# Shaping a minibinder against UPF0291 protein FAM23169_02469

The target is the UPF0291 protein FAM23169_02469 from Lactobacillaceae. Its site spans several helices, a short strand and the adjoining loops.

Target sequence: MNEQEKKELQSKISDDVFKELIPRINELAHKAKEEGLTELEKLEQAKLRKKYVAHFRENFKKQIEMMKVYDKNGHEVTPDKVKEVQRHKGLRDD

Starting binder, 94 residues: SPEYDTITVTIDGQEFIIVAPKEYMLPAQVAILIGEIAEENGFDPNLKAEIEEKLEEVLEEKLPELFDSSDDAQLDAILEELSTIPGVTVTRNN

Structure prediction before any mutation:
């Protein structure tokens, strides 16, 4: 995959987060280093970080479809939640 | 056929190998998958929450740099932070 295709894929996966959350998270992080944050801004920062991580967790099913996990002996030990997503998308037949 | 990457995760001496096509080895999703591995395999019940906290820390400290850097650099930053958790070692093998 070339660099343009990679950038488009990352953009598609993260569009809502880039548009709404990341600019404000970055602004608060910069302000914290330069001036400190008010108590309301500290609360806002904590909420935005949790929302960002929750966004990735909500999109977990969309991103794990091609991931598998094995033990040291080569036996597949992919988590059941991941296998269920893969079955639902037709990526597994077991 | 797509190129595949592997990531070796060791939790309390037990080894797991994550395998995915390179373009699907997304940094935040790898961290979340490691939490699922830990939960399903009955490790410390707090480990999933610790992994999420480390992800939040990386996002707070390196967010602009993380999304502007190469996929490999983003992944390395997250894996390095996860390896600070006692009993956890995460190594990219590509």
């Amino acid at each position: 995959m070339n660099e343009q295709e990679k950038k488009e894929l990352q953009s598609k996966i993260s569009d809502d987060v880039f548009k709404e959350l990341i600019p404000r998270i970055n602004e608060l992080a910069h302000k914290a280093k330069e001036e400190g944050l008010t108590e309301l801004e500290k609360l806002e920062q904590a909420k935005l970080r949790k929302k960002y991580v929750a966004h990735f967790r909500e999109n977990f099913k969309k991103q794990i479809e091609m991931m598998k996990v094995y033990d040291k002996n080569g036996h597949e030990v992919t988590p059941d939640k991941v296998k269920e997503v893969q079955r639902h998308k037709g990526l597994r037949d077991d | 056929s797509p190129e595949y990457d592997t990531i070796t995760v060791t939790i309390d001496g037990q080894e797991f190998i994550i395998v995915a096509p390179k373009e699907y080895m997304l940094p935040a999703q790898v961290a979340i998958l490691i939490g699922e591995i830990a939960e399903e395999n009955g490790f410390d019940p707090n480990l999933k929450a610790e992994i999420e906290e480390k992800l939040e820390e990386v996002l707070e400290e390196k967010l602009p740099e993380l999304f502007d850097s190469s996929d490999d650099a983003q992944l390395d930053a997250i894996l390095e932070e996860l390896s600070t958790i006692p009993g956890v070692t995460v190594t990219r093998n590509n």

All structures and effects on binding described here are computed, and none is measured in a laboratory. Each mutant is built on the current lead and compared with it, and its swaps carry forward only if it takes the lead. Residues marked "target" belong to the target, and all others to the binder.

## The helical face and the pairing strand

Problem: What does L26N+F67L do in two binder loops?

Solution: Predicted affinity is about the same. Position 26 trades target Q63 for target F56, while position 67 leaves target I22 and only grazes target N26. Neither original contact seems essential.

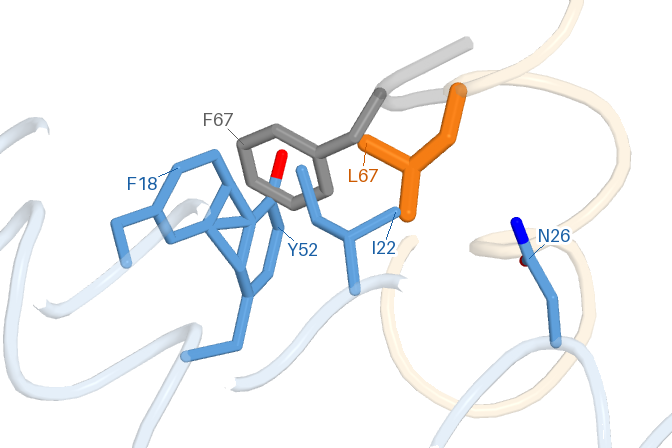
F67L near target I22 and N26, with the old binder laid onto the new pose, the old side chain gray, the new one orange and target residues blue. These views use one predicted model apiece and draw its polar contacts as dashes; the text counts only contacts that most of the models share.

Problem: How does L33V in helix 1 fare?

Solution: It scores level with the current lead. The shorter valine keeps target M67 and exchanges target V69 and P79 for target I64, so one nonpolar contact may compensate for others.

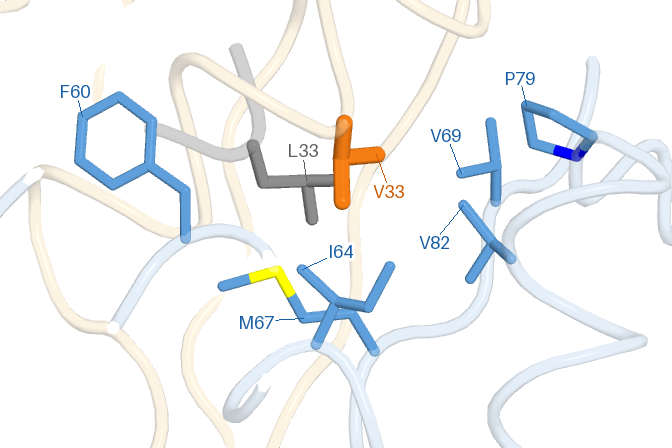
L33V among target I64, M67, V69 and P79.

Problem: What about the loop swap F67L alone?

Solution: The prediction hardly moves. Leucine gives up target I22 and just brushes target Y52, while binder L59 gains target F56. The aromatic ring appears dispensable here.

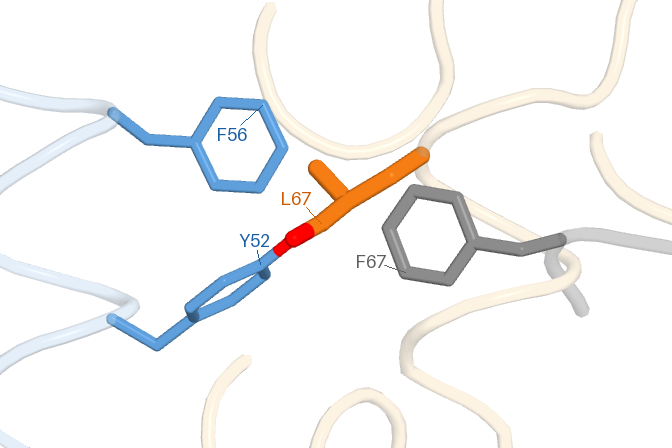
F67L near target Y52 and F56, with the old binder laid onto the new pose.

Problem: What follows from L59Y in helix 2?

Solution: Predicted affinity stays similar. Tyrosine rests against target Y52 and V53 just as leucine does, so its extra bulk finds no new partner. Binder Q29 adds a hydrogen bond to target Q63 without evident benefit.

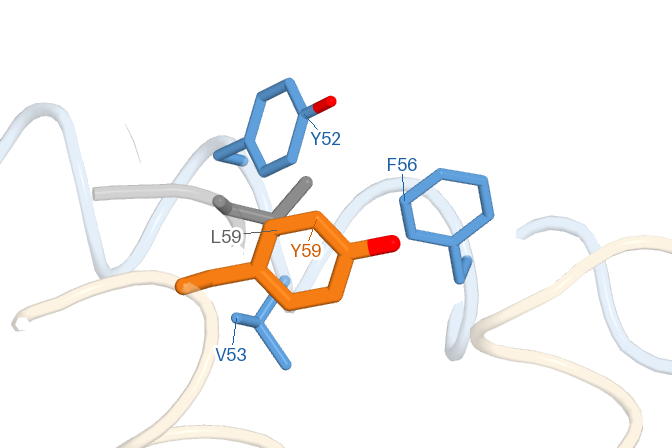
L59Y beside target Y52, V53 and F56.

Problem: How does F16Y+E60A, in strand 2 and helix 2, compare?

Solution: It comes out about even. Either ring at position 16 covers target V69 and V77, and alanine still touches target R49, suggesting that glutamate's charge adds little there.

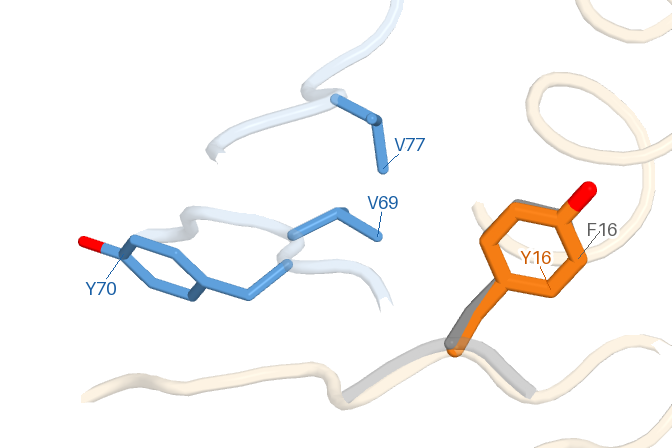
F16Y beside target V69, Y70 and V77.

## Helices 1 and 2

Problem: What happens with I32K+L59V, in helices 1 and 2?

Solution: Predicted affinity is far higher, and this mutant becomes the current lead. I32 lies against target F56, R57 and F60. Lysine instead touches target F60 and I64 and hydrogen-bonds to the backbone of target F60, K61 and K62. Its long carbon chain suits the nonpolar surface, while its amine plausibly satisfies exposed carbonyls where the target helix ends.

V59 keeps target V53 and trades target Y52 for target F56. The pose also shifts, bringing binder A28 against target N59 and F60. This mutant alone cannot divide the credit between the swaps.

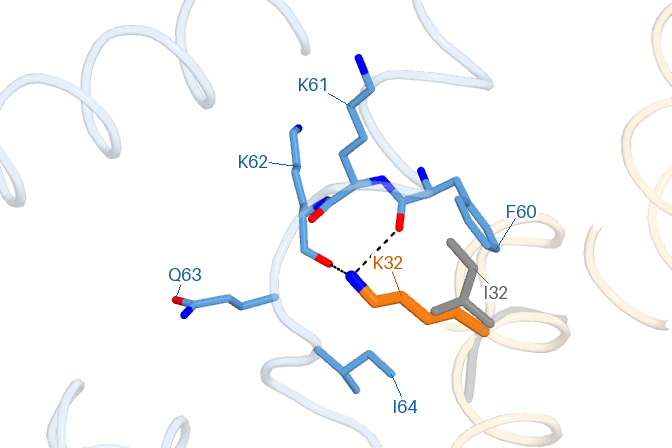
I32K beside target F60, K61, K62 and I64, with the old binder laid onto the new pose.

Problem: Where does I37Q+L63Y, in the same two helices, land?

Solution: It roughly ties with the current lead. Glutamine keeps target V69 and P79 and bonds to the backbone of target V77, while tyrosine extends from target Y52 to target I25 and R49. Binder E40 loses target D80, perhaps offsetting those gains.

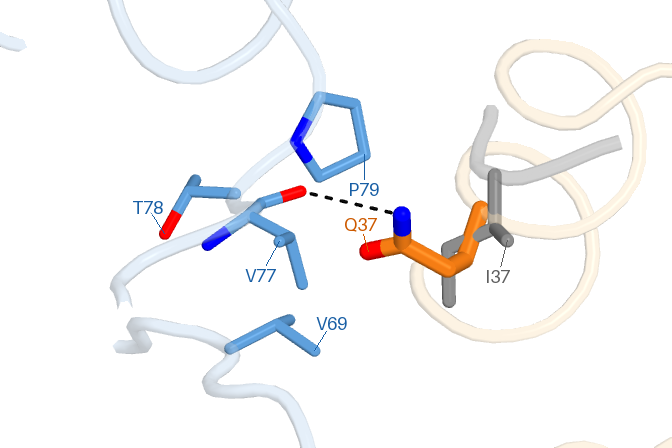
I37Q beside target V69, V77 and P79.

Problem: What comes of L55V+L66I, in helix 2 and the following loop?

Solution: It comes out ahead in the prediction and takes the lead. Valine retains leucine's contacts with target F56 and F60. Position 66, previously without a steady partner, just reaches target N26. These small contact changes do not explain the gain.

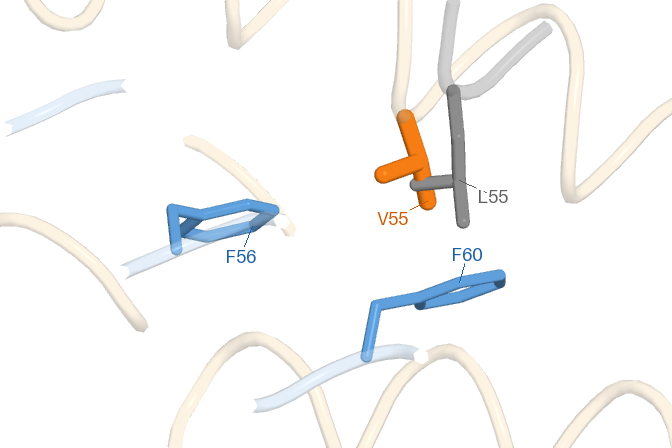
L55V beside target F56 and F60.

## Strand 2, the loops and nearby helices

Problem: What is the effect of I17V+I18D in strand 2?

Solution: It scores far below the current lead, and the prediction cannot place the binder reliably. In the lead, I17 pairs backbone to backbone with target Y70, and I18 touches target M67. A charged aspartate may suit that nonpolar contact poorly or destabilize the strand, though neither swap is tested alone.

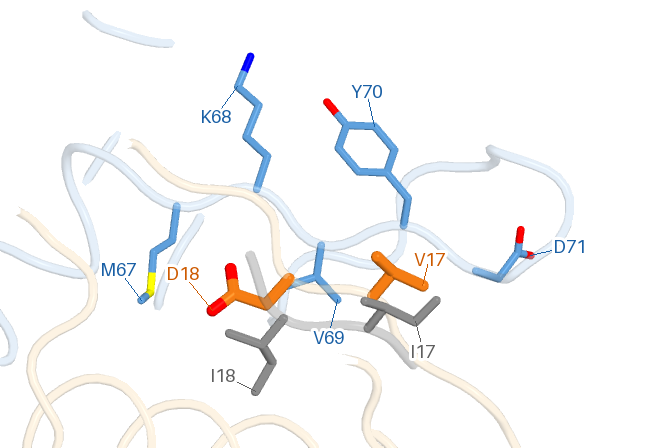
I17V+I18D with target M67, K68, V69 and Y70.

Problem: What does S69V do in the loop after helix 2?

Solution: Predicted affinity is higher, and the swap joins the current lead. Serine only skims target I22 and N26. Valine settles against target I22 and Y52, with a backbone hydrogen bond to target N26, and its methyl groups probably suit this nonpolar patch better than a hydroxyl. Nearby, binder L63 gains a backbone hydrogen bond to target Y52, and binder D68 bonds to target H30.

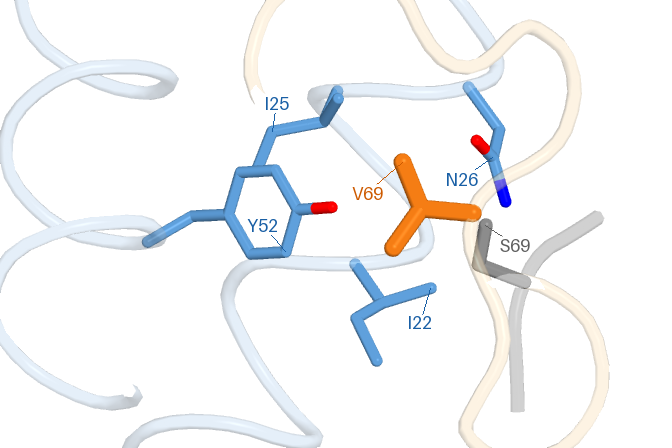
S69V among target I22, I25, N26 and Y52.

Problem: How does A28S+I78L, in helices 1 and 3, fare?

Solution: It falls behind in the prediction. Serine keeps alanine's neighbours, target F56, N59 and F60, but puts a hydroxyl in a largely nonpolar spot. Position 78 loses target F56, and binder K32 loses its bonds to target K61 and K62. Either swap could be responsible.

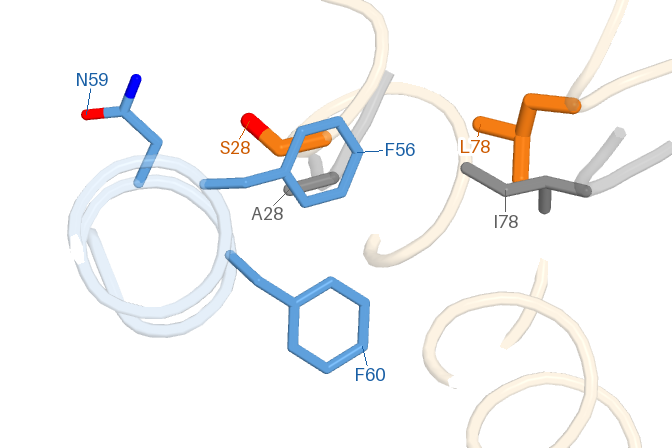
A28S+I78L with target F56, N59 and F60.

Problem: What about P64E+F67P, in helix 2 and the next loop?

Solution: Predicted affinity is lower. Position 64 keeps its backbone hydrogen bond to target R49 but loses target V53. F67 lies along target A29, H30 and K33, whereas proline only grazes target N26 and A29. Binder D68 also loses its bond to target H30, so relocating a rigid proline may distort the loop.

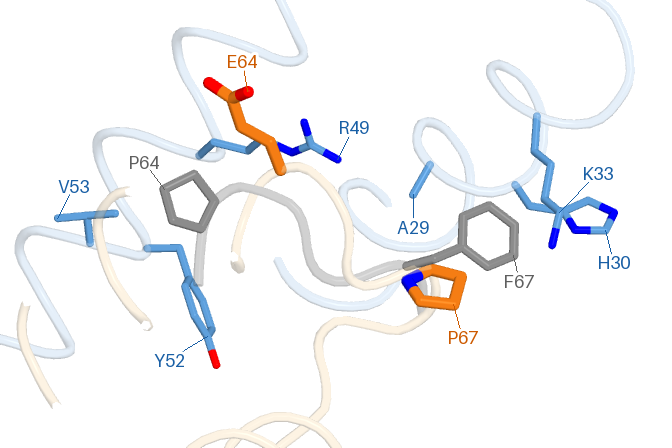
P64E+F67P with target A29, H30, K33, R49 and V53.

Problem: How do the loop swaps Y24K+F67V compare?

Solution: The mutant scores about the same. Lysine preserves tyrosine's contact with target M66, while valine touches target A29, H30 and K33 only lightly. Losing the F67 ring is therefore unlikely to explain the previous result by itself.

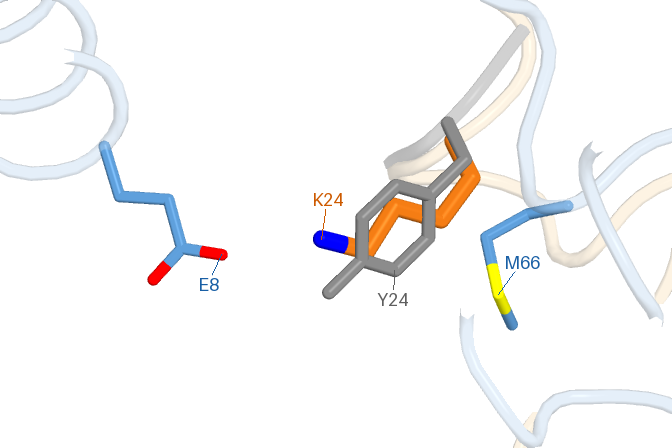
Y24K near target E8 and M66.

## Helix 1 and its surroundings

Problem: What happens with A28L+E36R in helix 1?

Solution: Predicted affinity is far lower. Leucine keeps target F56 but loses target N59 and F60, suggesting that it is too bulky for alanine's place. Arginine still touches target P79 but brings a positive charge close to target K81. Crowding and repulsion may both contribute.

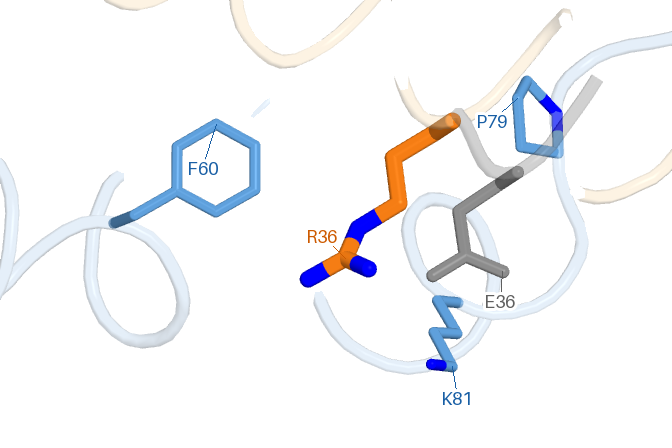
E36R near target F60, P79 and K81.

Problem: Where does Q29F+E60Y, in helices 1 and 2, land?

Solution: It scores below the current lead. Glutamine hydrogen-bonds to the backbone of target K62 and Q63, while phenylalanine touches target N59, K62 and M67 but cannot supply those bonds. Position 60 remains at the fringe of target R57, making Q29F the likelier, though unproven, cause.

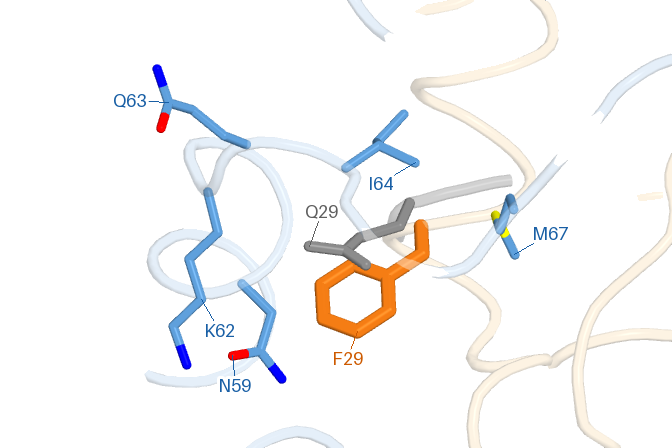
Q29F among target N59, K62, Q63 and M67.

Problem: What does the charge reversal E15K do in strand 2?

Solution: Predicted affinity is essentially unchanged. Both side chains only skim target Y70, D71 and K72, probably too loosely for charge to matter.

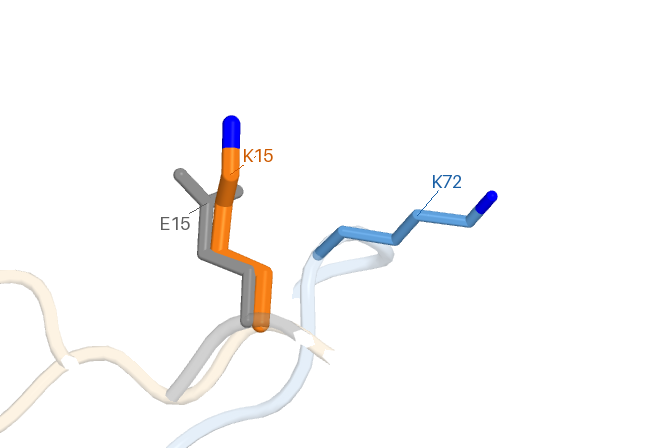
E15K near target K72.

Problem: What follows from K32I, which restores the starting residue in helix 1?

Solution: It comes out behind in the prediction. Isoleucine keeps target F60 and I64 but forfeits the hydrogen bonds to the backbone of target F60, K61 and K62. This single swap isolates lysine's contribution and points to its amine as the useful feature.

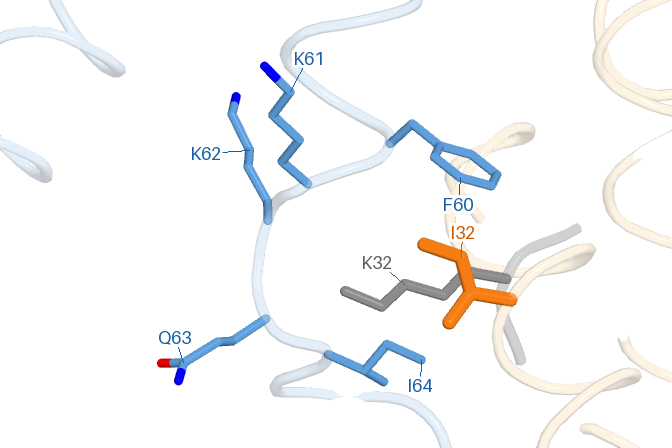
K32I beside target F60, K61, K62 and I64.

Problem: How does L33I+F67Y, in helix 1 and the loop after helix 2, fare?

Solution: It is about level with the current lead. Isoleucine keeps target I64, M67 and V69 and trades target P79 for target V82, a similarly nonpolar setting. Of phenylalanine's partners, tyrosine retains only target A29.

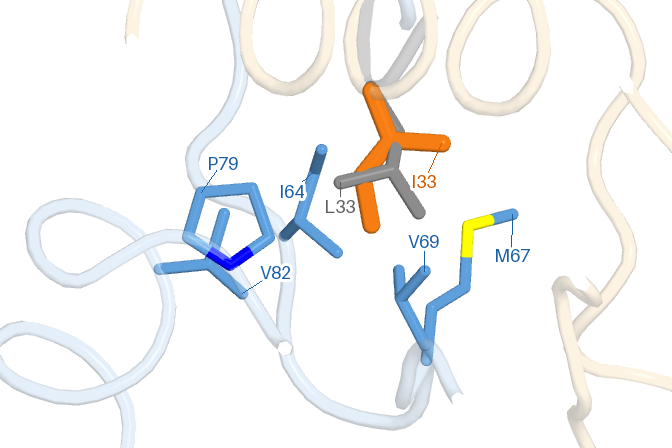
L33I among target I64, M67, V69, P79 and V82.

Problem: What comes of Y24M+L33F, in a loop and helix 1?

Solution: Predicted affinity is lower. Methionine adds target L9 and K12, and phenylalanine adds target K68, T78 and V82. Yet binder K32 loses its bonds to target K61 and K62. The larger ring may push helix 1 out of position, although Y24M could share the blame.

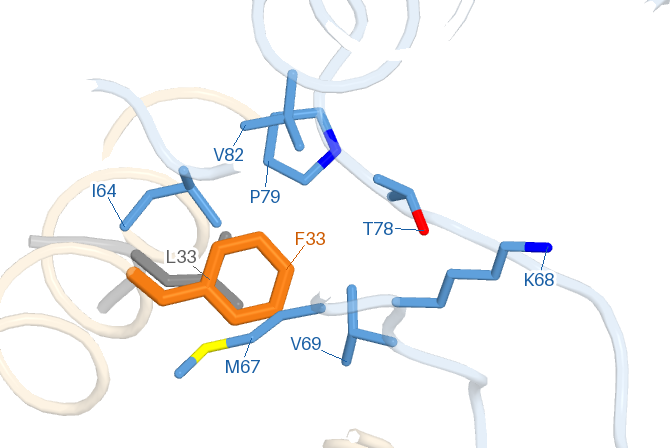
L33F among target I64, M67, K68, V69, T78 and V82.

## The whole interface

The best design carries I32K+L55V+L59V+L66I+S69V. Its predicted affinity is far higher than that of the start, and its interface is modelled with confidence.

Final sequence: SPEYDTITVTIDGQEFIIVAPKEYMLPAQVAKLIGEIAEENGFDPNLKAEIEEKVEEVVEEKLPEIFDVSDDAQLDAILEELSTIPGVTVTRNN

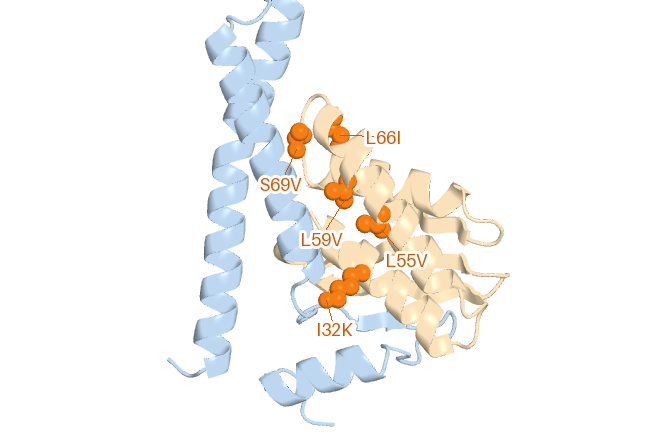
The final complex, with the target pale blue, the binder pale orange and side chains that differ from the start as orange spheres.

The predictions favor a binder whose strand pairs through I17 and V19 with the backbone of target Y70 and K68. In helix 1, they favor lysine at 32 and probably glutamine at 29 to hydrogen-bond with the target backbone, alongside a small alanine at 28. Leucine, isoleucine or valine at 33 suits the patch around target I64 and M67.

Nonpolar side chains at binder 55, 59, 63 and 78 cover target Y52, F56 and F60, and valine at binder 69 extends that cover to target I22. Binder 15 accepts either charge, and binder 67 tolerates several aliphatic or aromatic residues.

The warnings come from paired swaps and are less certain. The predictions disfavor designs with aspartate at binder 18, serine or leucine at 28, phenylalanine at 29 or 33, a proline moved from 64 to 67, or a positive charge at 36 facing target K81.